# Designing a minibinder for an isochorismatase-like protein

How do you grip a surface where exposed hydrocarbon sits among charges, hydroxyls and loop backbone? Burying hydrocarbon generally pays, but polar groups stripped of water need new partners. That is the problem posed to a 63-residue minibinder by this isochorismatase-like domain-containing protein from Gammaproteobacteria. All structures and binding changes here are computed, not measured.

Target sequence: MDVLLVVDMQQGPISNSDKYDAAGVVERINLLSQQVRNNGGKVIFIQHDGTAEEQLSAHSDGWQILKALRQSDQDSTVRKTTNDAFHNTQLSLMLSRIGASRLIFCGWATDFCVDTSIRAAISRDYQVCVAADCHTVSDREHLSAEQIITHHNWVWSQMLSSSGPPQVIPQAEIY

Starting binder: MIWDLELLRDMTPEERRRHKAPPLTVLRSILETGLLPGRSDPASRTTEEEIAEAREGVAILNA

The predicted pose of the binder on its target:
């Protein structure tokens, strides 16, 4: 079974408008999530419990899953407090119960929670797919957001894993 | 909710062996501090409902 992990796409961080192509990323995540459901897969939203400074305090407006993302009653949510979606979360147990075989990653931030969670999945012997145009980040002091996204897509496509290199492909090509 | 209580309640013996420690760590932190592990910001305090769920979750895991 395919499982889409939508990482940290929440009101506070994403509504700030400093994330590279955030509107396009949201639109493509909505397409991808519907494709996953239509193909008998599952959608899991990873929701980060952060700080008030991050606009991610639990139950605050900023903490809510982004309103523009389309959720289904069949979708699940997993809360986390670190960059790793597996660490001290119910994710591993949920994936085992639903018979997950391939994990598809999207969300924010390319170089933090998305990257950390991809690497954690590789170490857990999951087959990994990354939606190459469905993750985003802000500019860093030394790299543009576009450079960060391009570089991480390349790195992931080169990684050694027991299930072969991660597939890093645009949303429209996954199905 | 932080951990799905039905997910915990329905664990097989094998699932308990593999997966019991993380929910115990998280739920006990909530009961002891009112916060998820590693959080210290007062704005990150868990709700009364989440504390009640944590108490039930620990009872399930220790049964």
């Amino acid at each position: 079974m395919d499982v889409l992990l939508v990482v940290d796409m929440q009101q506070g961080p994403i509504s700030n408008s400093d994330k590279y192509d955030a509107a396009g990323v949201v639109e493509r995540i909505n397409l991808l999530s519907q494709q996953v459901r239509n193909n008998g897969g599952k959608v899991i939203f990873i929701q980060h419990d952060g700080t008030a400074e991050e606009q991610l305090s639990a139950h605050s407006d900023g903490w809510q899953i982004l309103k523009a993302l389309r959720q289904s009653d069949q979708d699940s949510t997993v809360r986390k407090t670190t960059n790793d979606a597996f660490h001290n979360t119910q994710l591993s147990l949920m994936l085992s119960r639903i018979g997950a075989s391939r994990l598809i990653f999207c969300g924010w931030a390319t170089d933090f929670c998305v990257d950390t969670s991809i690497r954690a999945a590789i170490s857990r012997d999951y087959q990994v797919c990354v939606a190459a145009d469905c993750h985003t980040v802000s500019d860093r002091e030394h790299l543009s957001a576009e450079q960060i996204i391009t570089h991480h897509n390349w790195v992931w496509s080169q990684m050694l894993s027991s299930s072969g290199p991660p597939q890093v492909i645009p949303q429209a090509e996954i199905y | 909710m932080i951990w799905d209580l039905e997910l915990l309640r329905d664990m097989t013996p094998e699932e308990r062996r593999r997966h019991k420690a993380p929910p115990l760590t998280v739920l006990r932190s909530i009961l002891e501090t009112g916060l998820l592990p590693g959080r210290s910001d007062p704005a990150s305090r868990t709700t009364e409902e989440e504390i009640a769920e944590a108490r039930e979750g620990v009872a399930i895991l220790n049964a």

Each step edits the baseline, meaning the best binder so far.

## Side chains facing the target's helix and loops

Step 1 changes glutamate 15 to phenylalanine and arginine 39 to tyrosine. Predicted affinity falls below the baseline. In binder helix 2, Glu15 lies against target Leu93 and pairs with Arg97, while the binder's loop residue Arg39 hydrogen-bonds to target Gly50's backbone. The variant cannot be placed confidently, and neither edit can be blamed alone.

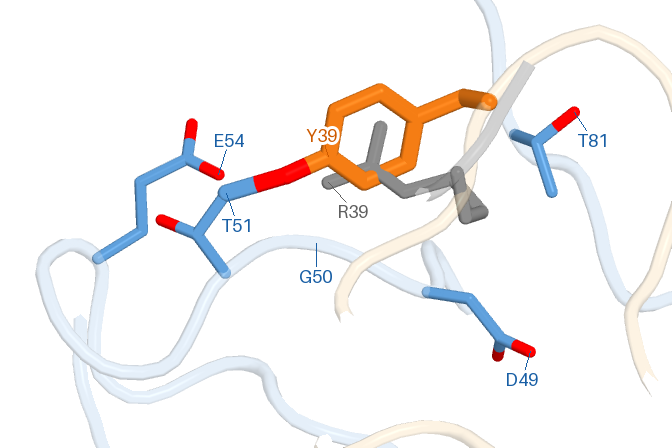
Arginine 39 to tyrosine, with the old side chain gray, the new one orange, and target residues including Asp49, Gly50 and Thr81 blue. The close-ups each come from a single predicted structure, whose polar contacts are dashed; some don't hold up in repeat predictions, and the text doesn't count them.

Step 2 carries histidine 19 to isoleucine, which underperforms the baseline in modelled binding. His19, in binder helix 2, rests on target Ser92 and Leu93. Isoleucine yields no reliable pose; perhaps a flat, polar ring better suits this mixed patch.

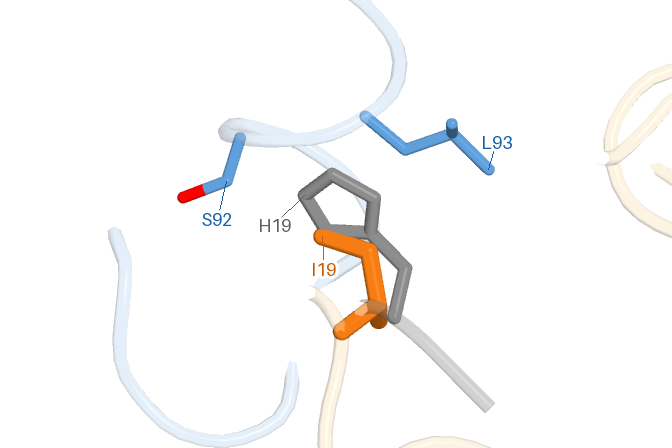
Histidine 19 to isoleucine, beside target Ser92 and Leu93.

In step 3, the leucine 7 to phenylalanine mutant should bind less avidly than the baseline. From binder helix 1, Leu7 nestles against target Gln90, Leu93 and Arg97. The new pose is uncertain, but a rigid ring may be too bulky here.

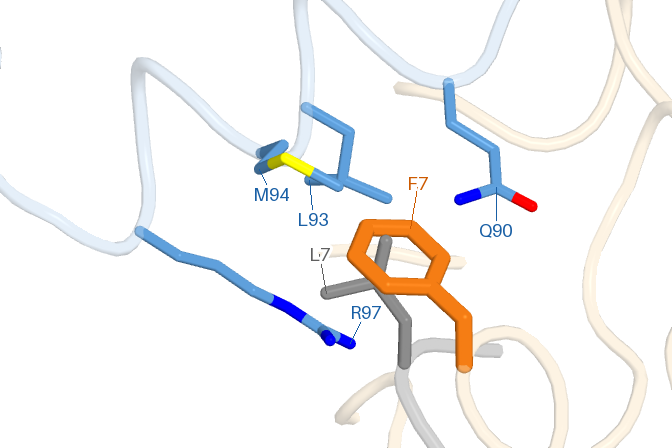
Leucine 7 to phenylalanine, among target Gln90, Leu93, Met94 and Arg97.

Step 4 changes valine 26 to arginine, and computed affinity drops. Val26, in binder helix 2, sits against target Asn88. A long, charged replacement may fit poorly, though there is no dependable pose to check.

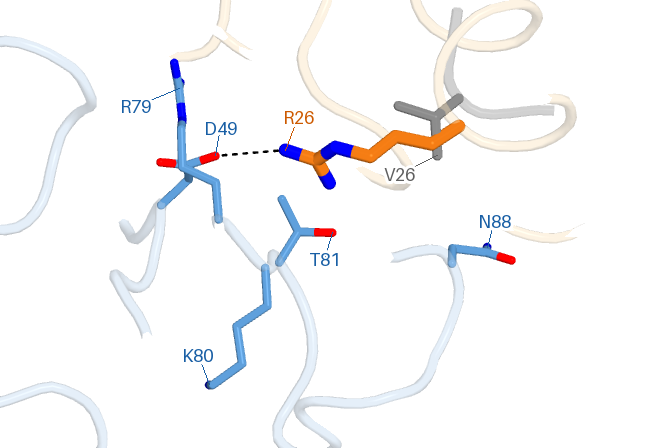
Valine 26 to arginine, near target Arg79, Lys80 and Asn88.

Step 5 carries glutamate 50 to tyrosine, which falls far short of the baseline in predicted binding. From binder helix 3, Glu50 hydrogen-bonds to target His59 and forms a salt bridge with Arg79. Tyrosine's placement is unresolved, but it lacks the charge for that bridge.

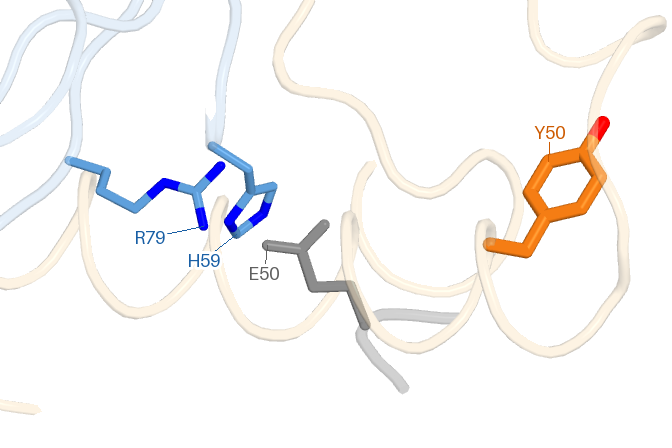
Glutamate 50 to tyrosine, overlaid on the earlier pose beside target His59 and Arg79.

In step 6, the methionine 1 to tryptophan mutant should bind about as the baseline does. Either residue at the binder's tip only grazes target Arg79, so the larger ring apparently goes unused.

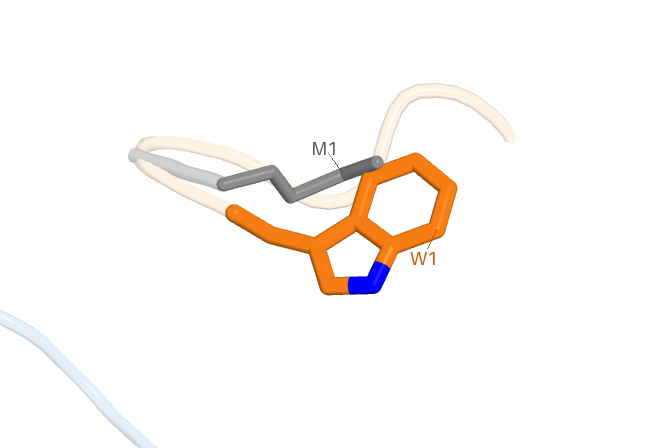
Methionine 1 to tryptophan, with no target residue close enough to draw.

Step 7 changes glutamate 50 to histidine, and predicted affinity declines. No trustworthy pose emerges. Histidine and tyrosine can both hydrogen-bond, which suggests that target His59 and Arg79 favor the carboxylate's charge or shape. The starting binder remains the baseline.

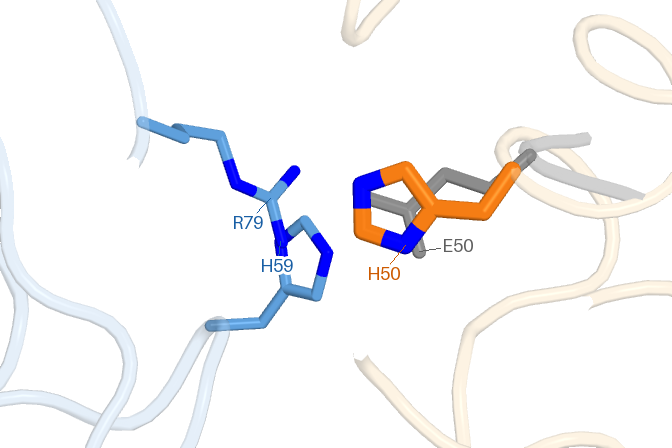
Glutamate 50 to histidine, overlaid on the earlier pose beside target His59 and Arg79.

## The rim and the patch around target Asn88

Step 8 carries proline 23 to alanine, which outperforms the baseline in modelled binding and is kept. Neither residue steadily touches the target. Elsewhere, binder Pro22 meets target Asn88, and binder Asp41 and the Pro37 backbone gain hydrogen bonds to target Ser57 and Thr81, respectively. Binder Leu7 loses target Leu93. Removing proline's backbone constraint may let helix 2 settle differently.

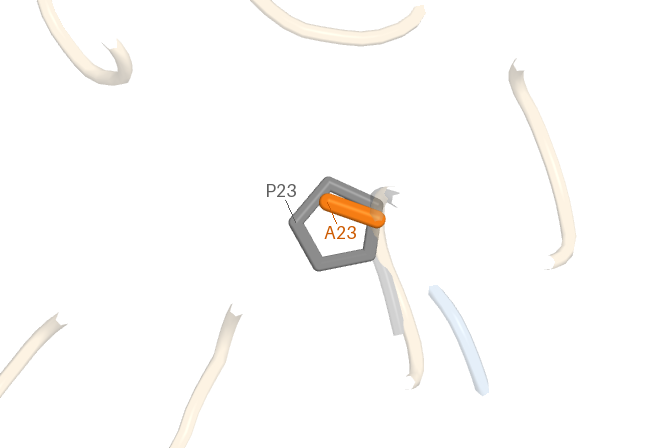
Proline 23 to alanine, with no target residue within drawing range.

In step 9, the serine 40 to threonine mutant should bind much like the baseline, and is not kept. This binder loop position has no lasting target contact either way, so the added methyl probably has nothing to grip.

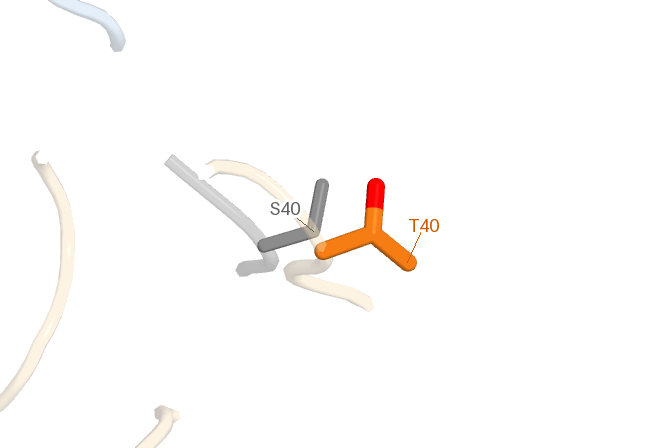
Serine 40 to threonine, with no target residue near enough to show.

Step 10 changes threonine 25 to lysine. Predicted affinity improves, making this the baseline. In binder helix 2, Thr25 brushes target Asn88, whereas Lys25 finds no steady partner. Binder Leu7 gains target Met94, while binder Ile2, Asp10 and Pro22 lose contacts. These shifts do not clearly explain the gain.

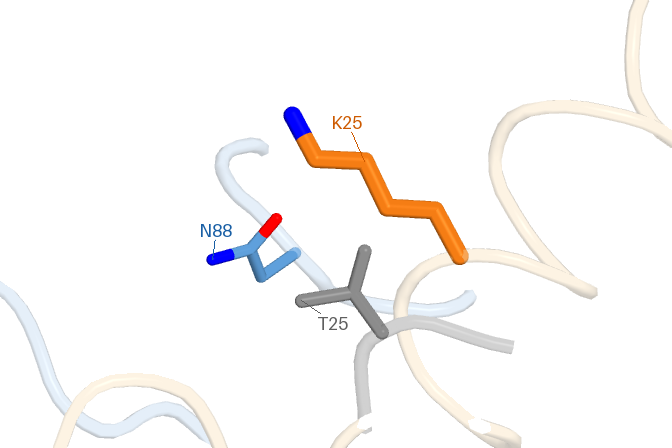
Threonine 25 to lysine, near target Asn88.

Step 11 carries glutamate 6 to leucine and valine 26 to leucine, which together trail the baseline badly in computed binding. Binder position 6, in helix 1, still skims target Arg97, and position 26 still meets target Asn88. Binder Leu36 and Ser44 even gain contacts, leaving the loss unexplained and attributable to neither edit alone.

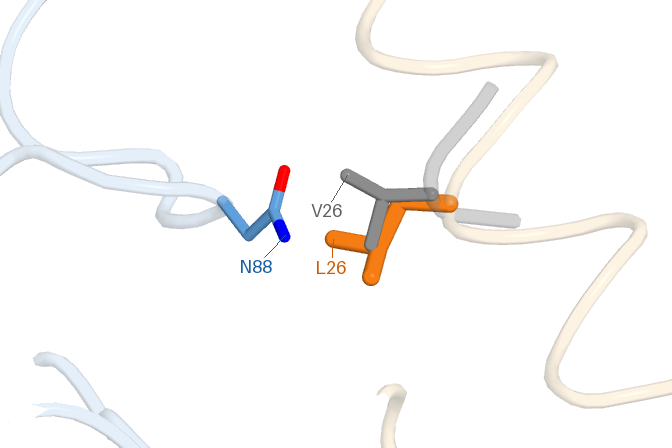
Valine 26 to leucine, against target Asn88.

## Binder loops and backbone hydrogen bonds

In step 12, the leucine 36 to glutamine mutant should bind about as well as the baseline. Binder Gln36 keeps leucine's contact with target Asp49, adds Thr81 and hydrogen-bonds to the Gly50 backbone. The binder's N-terminal loop also gains contacts, but its Leu7 loses target Met94 and Arg97, possibly cancelling the benefit. Leucine stays.

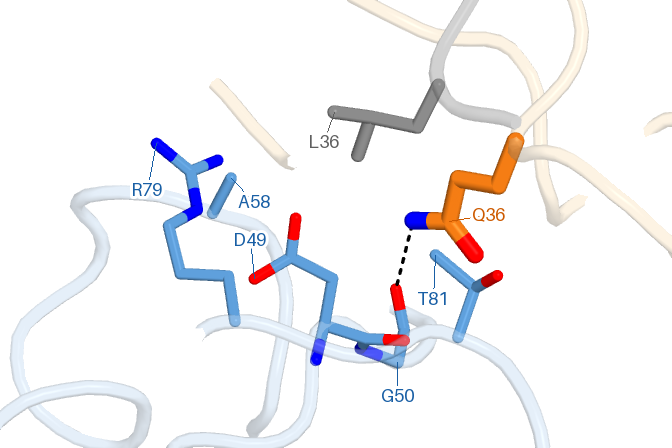
Leucine 36 to glutamine, near target Asp49, Gly50 and Thr81.

Step 13 changes arginine 39 to glutamine, and predicted affinity holds about level. Glutamine preserves the hydrogen bonds to the backbone of target Asp49 and Gly50, though not the packing on Thr81. Positive charge therefore seems dispensable, but the baseline is unchanged.

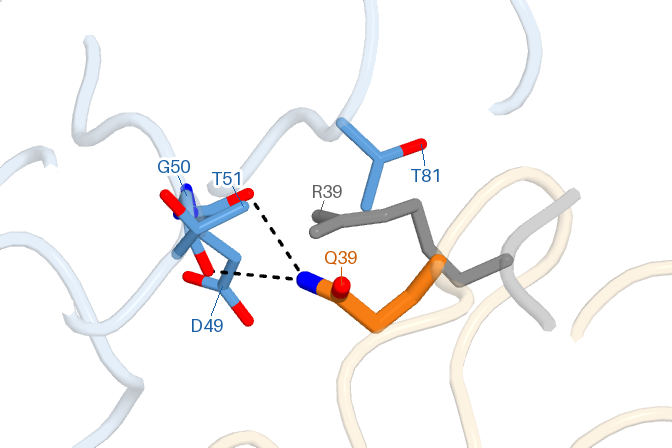
Arginine 39 to glutamine, beside target Asp49, Gly50 and Thr81.

Step 14 carries arginine 39 to glycine, which underperforms the baseline in modelled binding. The bonds to target Asp49 and Gly50 vanish. Binder Leu36 and Asp41 gain the same contacts as with glutamine, pointing to the missing hydrogen bonds, or glycine's flexibility, as the cost.

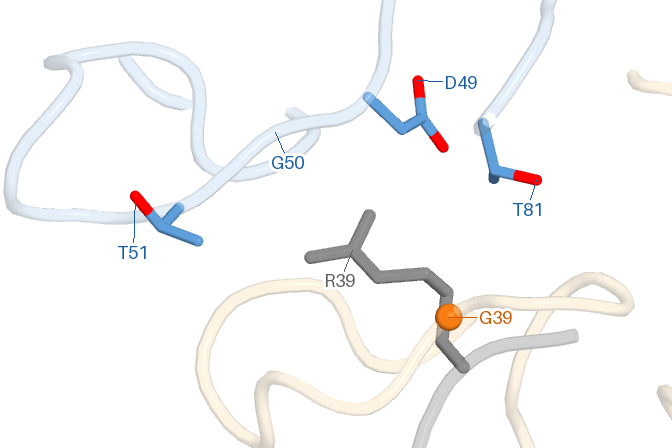
Arginine 39 to glycine, beside target Asp49, Gly50 and Thr81.

In step 15, the aspartate 4 to threonine mutant should bind roughly as the baseline does. This binder loop residue keeps its backbone hydrogen bond to target Gln90, which may explain the tolerance. Binder Ile2 and Trp3 gain contacts while Leu7 loses some. Aspartate stays.

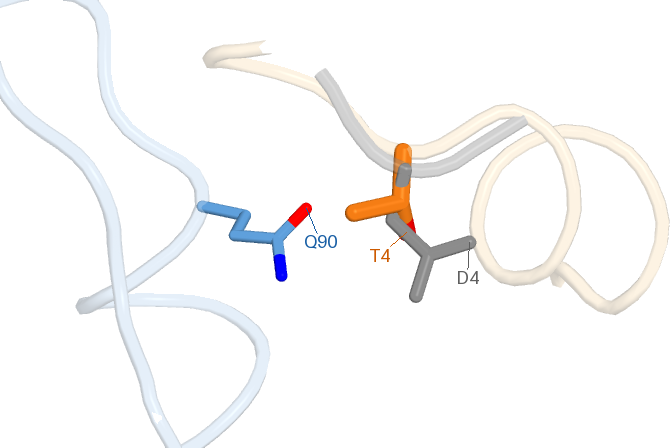
Aspartate 4 to threonine near target Gln90, with the old binder overlaid on the new pose.

## The helix face around target Arg97

Step 16 changes methionine 1 to valine and glutamate 15 to arginine. Predicted affinity rises, and both edits join the baseline. Binder Val1, like methionine, hardly reaches target Arg79. Binder position 15 gives up target Leu93 and the Arg97 salt bridge, now lying along Ser96 and Arg97. Arginine's long chain may pack well enough to offset the like charges, but neither edit is tested alone.

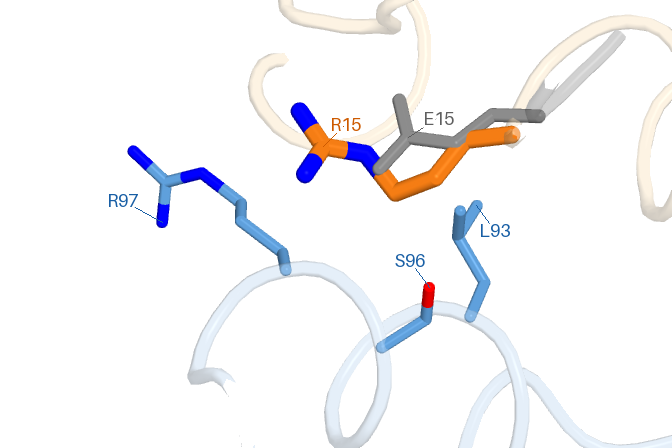
Glutamate 15 to arginine, near target Leu93, Ser96 and Arg97.

Step 17 carries arginine 15 to glutamate and leucine 36 to tyrosine, a pair that falls far below the baseline in predicted binding and is dropped. Binder Glu15 regains its salt bridge to target Arg97. Binder Tyr36 meets target Thr81 instead of Asp49, and neighboring Pro37 loses its backbone bond to that threonine. The ring may displace the loop, although the reversal at position 15 could also contribute.

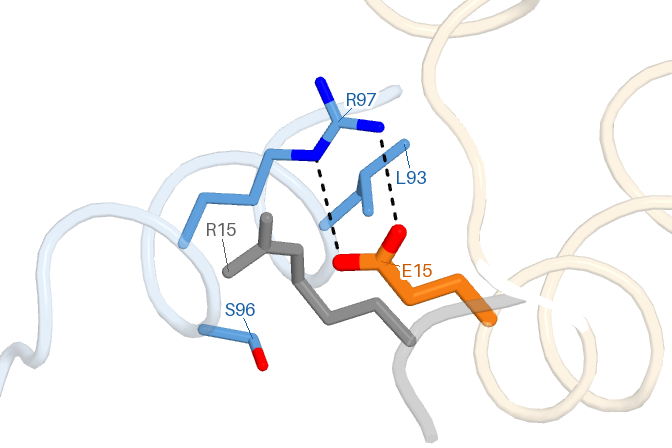
Arginine 15 to glutamate, near target Leu93, Ser96 and Arg97.

## The whole interface

The best design comes from step 16 and combines methionine 1 to valine, glutamate 15 to arginine, proline 23 to alanine and threonine 25 to lysine. It is predicted to bind far better than the start, with a confidently modelled interface.

Final binder: VIWDLELLRDMTPERRRRHKAPALKVLRSILETGLLPGRSDPASRTTEEEIAEAREGVAILNA

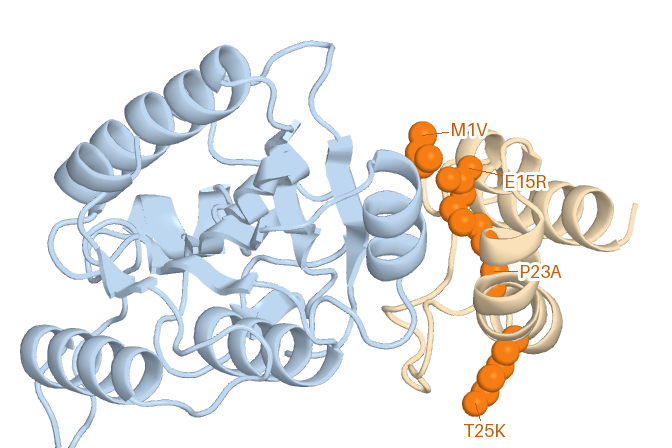
The final complex, with the target pale blue, the binder pale orange and side chains that differ from the start as orange spheres.

Along the target's Asn88 to Arg97 stretch, the predictions favor packing from binder Trp3, Leu7, Met11, His19 and Val26. Binder Asp4 supplies a backbone hydrogen bond, and Asp10 a salt bridge to target Arg97. Binder Arg15 is favored in company with Val1, while Ala23 and Lys25 appear to help indirectly.

Across the rest of the site, the predictions favor a carboxylate at binder position 50 for target His59 and Arg79, and a long hydrogen-bond donor, arginine or glutamine, at 39. Leucine or glutamine suits binder position 36, beside the Pro37 backbone bond to target Thr81.

In the binder, they disfavor phenylalanine at 7, isoleucine at 19, arginine at 26, glycine at 39, and tyrosine or histidine at 50. Phe15 with Tyr39, Leu6 with Leu26, and Glu15 with Tyr36 are disfavored as pairs, with their separate effects unknown.